# Fitting a nanobody to a tetratricopeptide repeat protein

A surface that mixes charges, amides and aromatic rings poses a chemical problem: polar groups that give up water need new partners, while the rings need close, nonpolar cover. The helices and loops of this target, a tetratricopeptide repeat protein from Bacillaceae, present such a mixture.

Target sequence: MNRYEESYHLYDEGMVRFENGDYPSSLNCFLKSCELNEHFKTYSRIGECLTKLGKQNESVTYMKKAFELNPNNDKVSLQYSEALIMSGNIIRAREILIRLIDRNSSYKPAKIVLDKISRLNK

Starting nanobody: QVQLVESGGGLVQSGDSLRLSCTASGRTSSINAMGWYRQAPGKRRELVADITRSGSTYYADSVKGRFTISRDNTKDTVYLQMNSLKPEDTAVYYCNADVDDRSFGYWGKGTQVTVSS

Numbering is sequential along each chain and follows no antibody scheme. All structures and binding effects described here, however plausible, are computed rather than measured. Each trial modifies the running best, which is initially the starting nanobody.

## CDR1 and CDR2

Trial 1 introduces S29F+S54R. Binder S29, in CDR1, has no lasting contact with the target, while S54, in CDR2, hydrogen-bonds to the backbone of target R103. The variant is predicted to gain affinity and becomes the running best. F29 also makes no lasting contact, but R54 lies against target N104 and hydrogen-bonds to N104 and S106. Arginine's reach plausibly suits this polar loop, although the trial cannot apportion credit between the replacements.

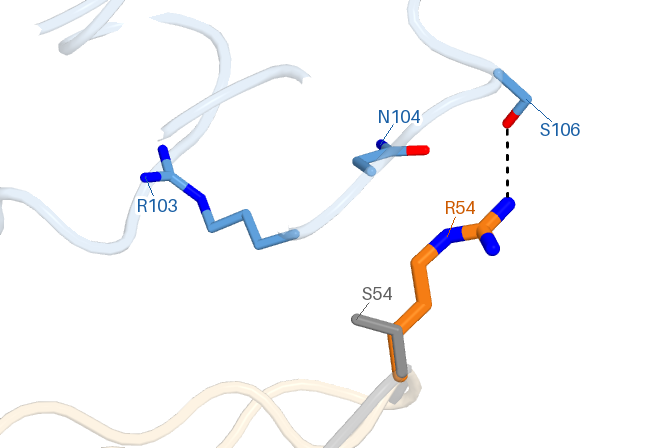
S54R near target R103, N104 and S106, with the old side chain gray, the new one orange and target residues blue. Dashes in these pictures mark polar contacts in a single prediction; the text counts only contacts that most of the models share.

Trial 2 tests D50L in CDR2, where the aspartate only grazes target N70 and N72 in the current model. Predicted binding gets much worse, and no reliable bound arrangement emerges. Leucine probably offers these amides bulk without a hydrogen-bonding partner.

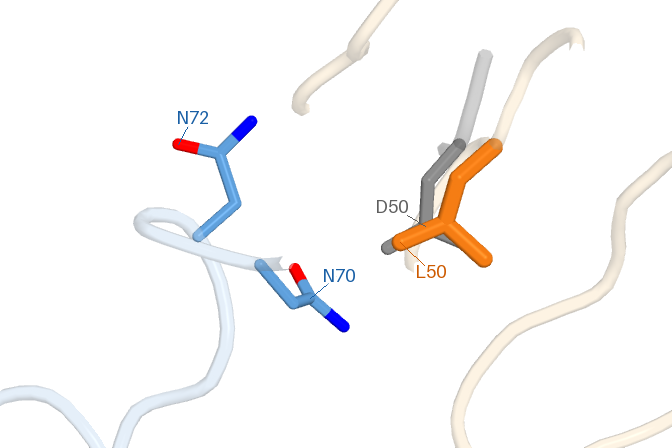
D50L beside target N70 and N72.

## CDR3 near target K41

Trial 3 makes G105Y, replacing a CDR3 glycine that brushes target K41. In predicted binding, the variant is severely impaired. Its placement on the target is uncertain; the ring may need unavailable space, or the loop may depend on glycine's backbone freedom.

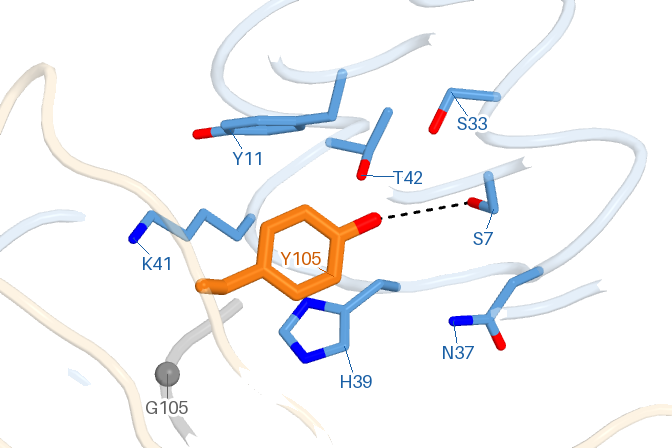
G105Y with nearby target residues, including Y11, H39 and K41.

Trial 4 turns to binder D98, which forms a salt bridge with target K41. When D98Y is introduced, modelled binding declines sharply, and the complex cannot be predicted with confidence. Tyrosine removes the lysine's countercharge and adds bulk, either of which could be responsible.

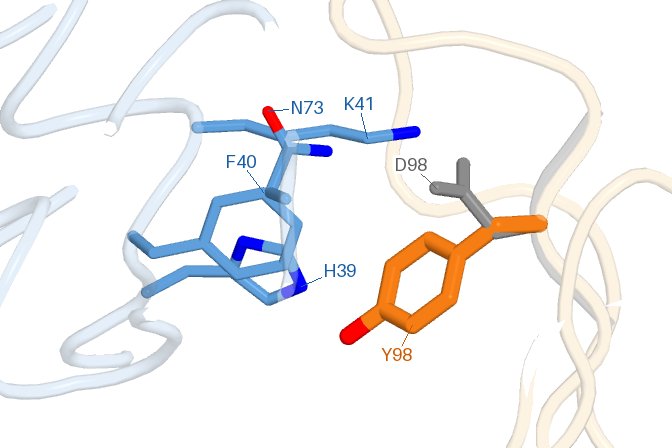
D98Y laid onto the earlier design's pose, near target H39, F40, K41 and N73.

## The asparagine loop and the middle of CDR3

Trial 5 makes Y58F in CDR2, where the tyrosine rests on target P71 and N72. The variant is expected to gain affinity and becomes the running best. Phenylalanine keeps the same contacts. The ring therefore appears to be the useful part, and dropping the hydroxyl may reduce the cost of shedding water.

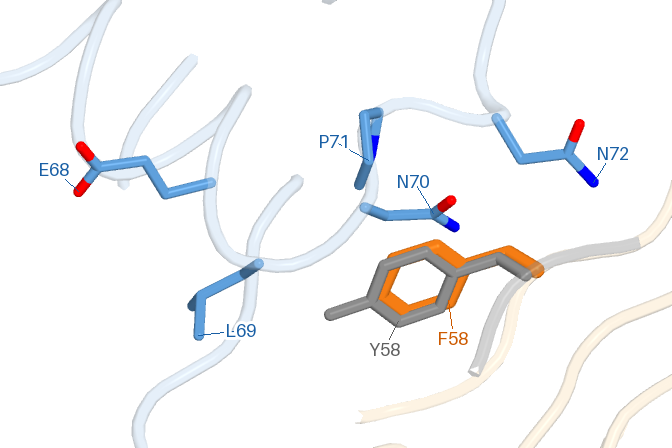
Y58F beside the target stretch from E68 to N72.

Trial 6 tests D101E in CDR3. The aspartate lies against target K75, forms a salt bridge with it, and makes backbone hydrogen bonds with target Y11 and R45. Computed binding gets worse. Glutamate retains the K75 and Y11 contacts but loses the bond to R45, suggesting that extra length shifts the loop. An unfavorable approach of binder R44 to target R3 also disappears, evidently without compensating.

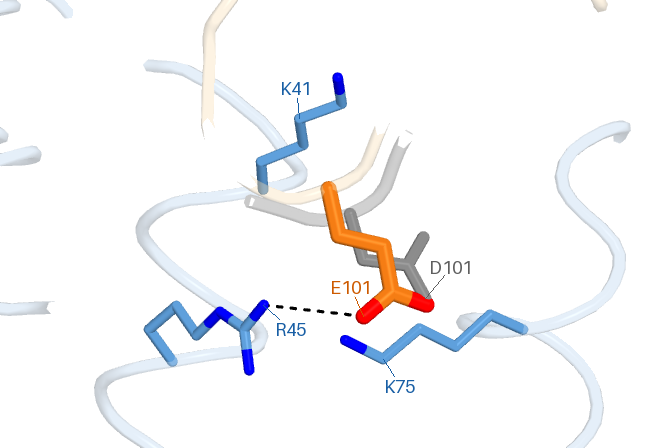
D101E near target K41, R45 and K75.

Trial 7 introduces D50K at the binder aspartate, which now hydrogen-bonds to target N72. Predicted binding is greatly impaired, with no dependable pose. Lysine's length and reversed charge probably both fit poorly here.

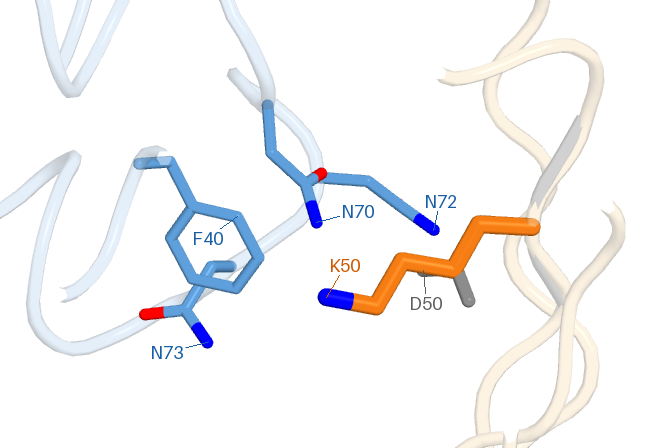
D50K laid onto the earlier design's pose, near target F40, N70, N72 and N73.

Trial 8 examines R102P in CDR3. The arginine forms salt bridges with target D12 and E19 and lies along M15 and E19. With proline in its place, modelled binding declines steeply and the docking becomes uncertain. Arginine seems to fit this helix by combining a hydrocarbon stem with a charged tip. Proline has neither the reach nor the charge, and also constrains the backbone.

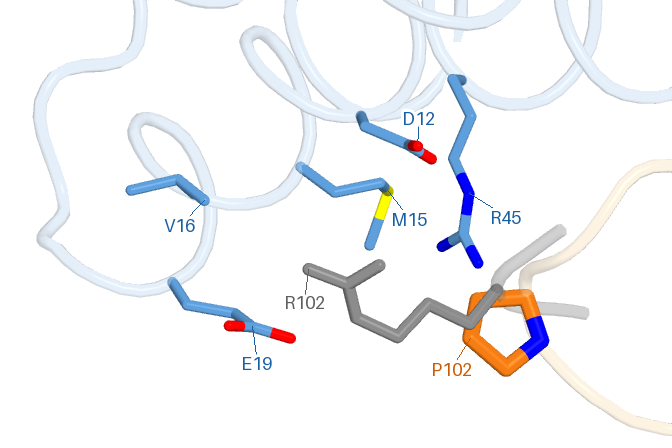
R102P facing target D12, M15, V16, E19 and R45.

Trial 9 combines D50V+D101N. Binder D50 hydrogen-bonds to target N72, while D101 pairs with target K75 and makes backbone bonds with Y11 and R45. The variant is predicted to lose much of its affinity, and no trustworthy complex results. Valine cannot hydrogen-bond through its side chain and asparagine cannot form a salt bridge, but their effects cannot be separated.

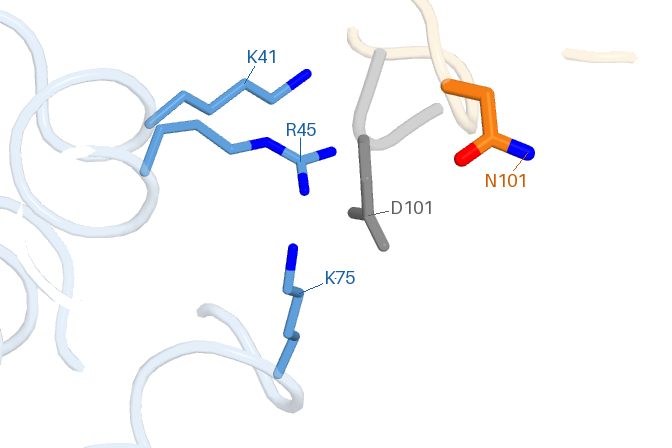
D101N laid onto the earlier design's pose, near target K41, R45 and K75.

Trial 10 combines R102L+S103T. Binder R102 spans target D12, M15 and E19, and S103 has a backbone hydrogen bond with target K41. Predicted binding gets far worse, leaving the pose unresolved. Loss of arginine's charge is a likely cause, consistent with R102P, though this pair alone cannot establish it.

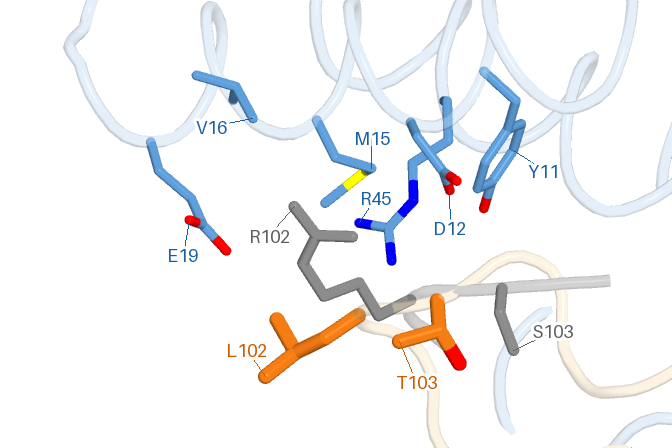
R102L+S103T near target Y11, D12, M15, E19 and R45.

## CDR2 against target N70 to N72

Trial 11 makes D50S, again at the binder's hydrogen bond to target N72. The variant's predicted binding is impaired, though less severely than with leucine or lysine. Serine makes only glancing contact with target N70 and N72. A small polar group seems to be accommodated, but is probably too short to do aspartate's job.

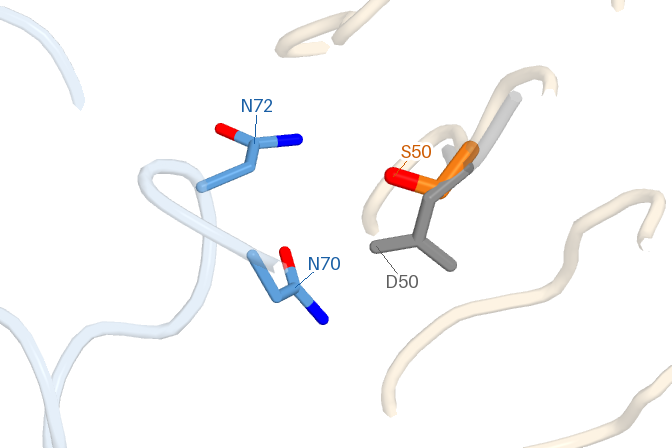
D50S beside target N70 and N72.

Trial 12 concerns binder F58, which covers target P71 and N72. When F58T is introduced, computed binding falls sharply. Threonine hydrogen-bonds to N72 but gives up the ring's packing. Binder L47 also loses its contact with target N70, D50 its bond to N72, and R102 its salt bridge with D12. The ring may therefore help seat the whole nanobody.

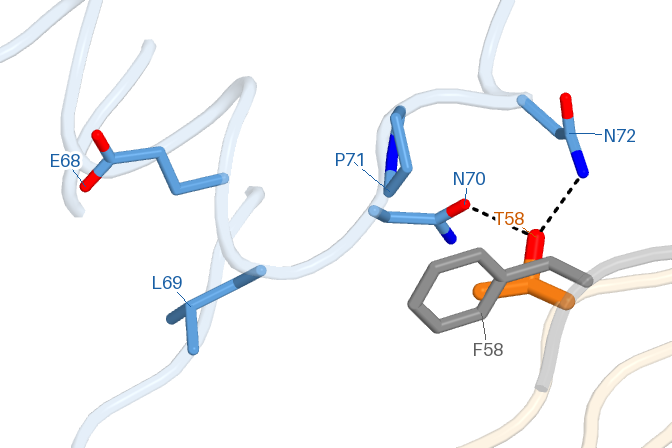
F58T beside the target stretch from E68 to N72.

## The CDR3 backbone and its surroundings

Trial 13 tests D100E. Binder D100 meets target K41 through a backbone hydrogen bond. The variant is expected to lose a great deal of affinity, and its position on the target is unclear. The contacts do not explain why a slightly longer side chain costs so much.

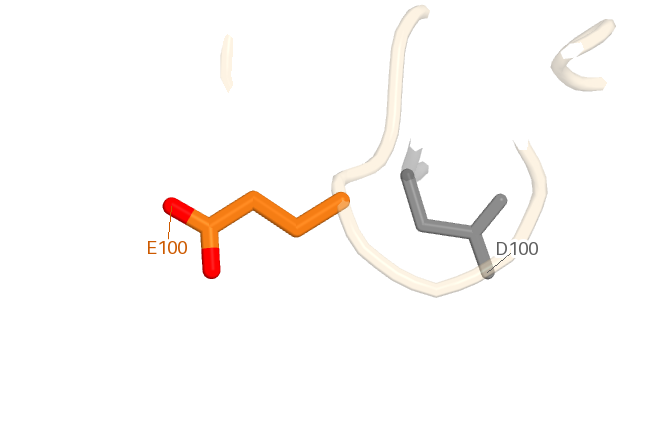
D100E, with no target residue close enough to be drawn.

Trial 14 tries D100S at the same backbone contact with target K41. Predicted binding stays about where it was, and the running best is unchanged. Serine preserves the bond; binder Y37 gains a hydrogen bond to target H39, while binder R102 loses its salt bridge with target D12. Together with D100E, this suggests that a short side chain matters more here than a negative charge.

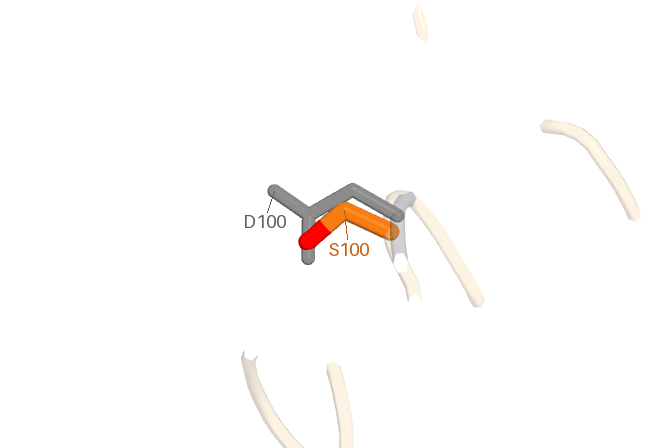
D100S, with no target residue near enough to appear.

Trial 15 makes R54D in CDR2, where arginine rests on target N104 and hydrogen-bonds to N104 and S106. Modelled binding is badly impaired. Aspartate scarcely reaches N104, and both bonds disappear. The loop apparently prefers a long hydrogen-bond donor to a short acid.

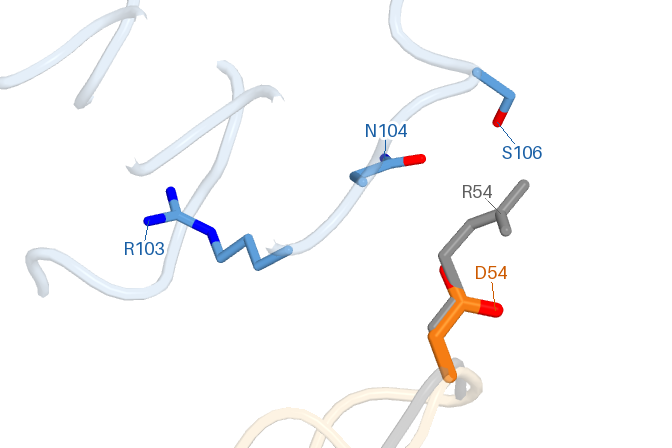
R54D near target R103, N104 and S106.

Trial 16 concerns binder M34, a CDR1 residue with no persistent target contact. When M34L is introduced, predicted binding improves, and the variant becomes the running best. Leucine likewise stays off the target, but the backbone hydrogen bond with target Y11 passes from binder D101 to R102. Altered internal packing may adjust CDR3, though no direct contact explains the gain.

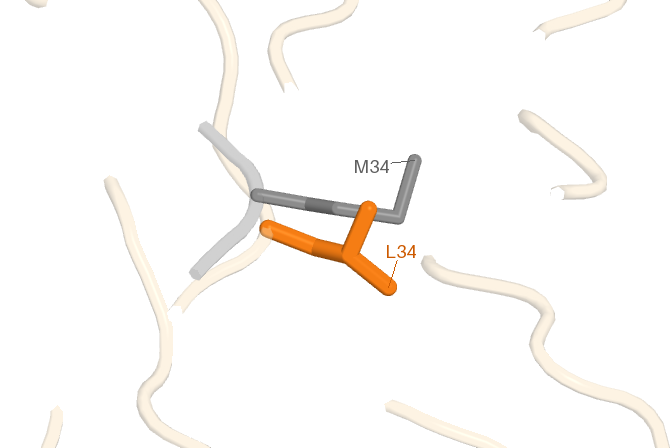
M34L, with no target residue within drawing range.

Trial 17 repeats D100E, now with L34 present and D100 still bonded through the backbone to target K41. The variant is again predicted to lose substantial affinity. Glutamate hardly contacts K41, whose backbone bond passes to binder V99. Binder R44 and R45 lose their contacts with target N37, and binder R102 loses its bond to target Y11. The longer side chain seems to displace the loop, with effects reaching the framework.

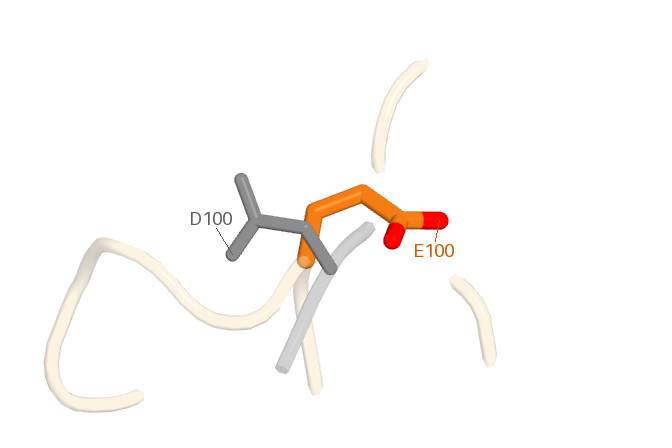
D100E in the L34 background, with no target residue close enough to show.

Trial 18 tests S103T alone, at the CDR3 serine that has a backbone hydrogen bond with target K41. Predicted binding gets better, and the replacement is kept. Threonine preserves that bond, while binder R44 no longer rests on target E38. These contacts do not explain the gain, though threonine's branch may steady the loop. The result points to R102L as the harmful replacement in trial 10.

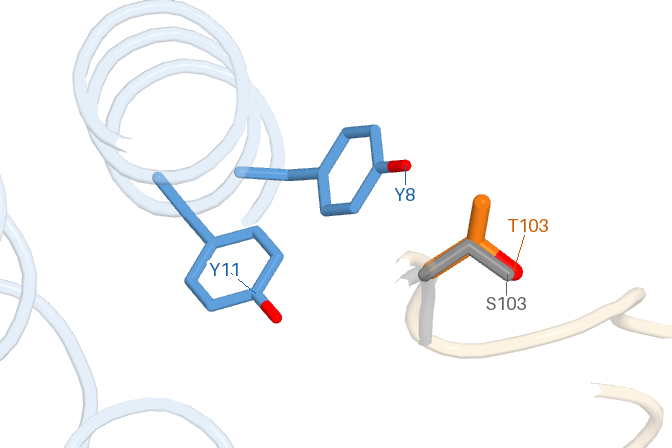
S103T near target Y8 and Y11.

## The assembled interface

The best design carries S29F+M34L+S54R+Y58F+S103T. It is predicted to bind far better than the starting nanobody, and its interface is modelled with confidence.

Final nanobody: QVQLVESGGGLVQSGDSLRLSCTASGRTFSINALGWYRQAPGKRRELVADITRRGSTFYADSVKGRFTISRDNTKDTVYLQMNSLKPEDTAVYYCNADVDDRTFGYWGKGTQVTVSS

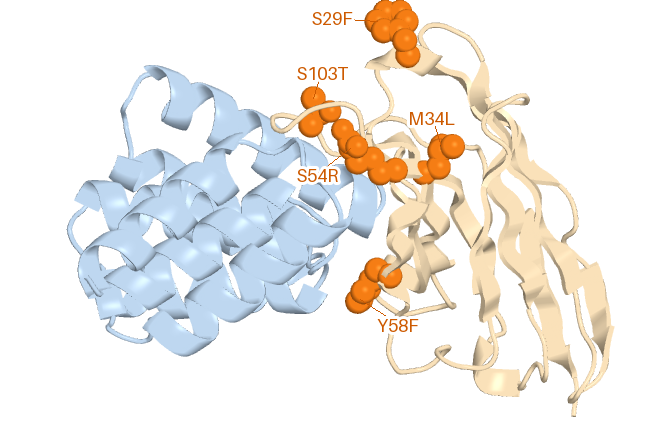
The final complex, with the target pale blue, the binder pale orange and side chains that differ from the start as orange spheres.

In CDR3, the predictions favor aspartate at 98 to pair with target K41, and arginine at 102 to span target D12, M15 and E19. Backbone bonds appear to set this loop in place, with a short aspartate or serine preferred at 100, aspartate at 101 beside target R45 and K75, threonine at 103 and glycine at 105. Binder F104 and W107 supply aromatic packing against the target's tyrosines, although neither is varied here.

In CDR2, the predictions favor aspartate at 50 for target N70 and N72, phenylalanine at 58 over P71 and N72, and arginine at 54 reaching N104 and S106. Away from the interface they favor leucine at 34, while the contribution of F29 remains unknown.

They argue against lengthening the acids at 100 and 101, putting tyrosine at 98 or 105, placing a hydrophobic or basic side chain at 50 or an acid at 54, and giving up either the ring at 58 or the arginine at 102.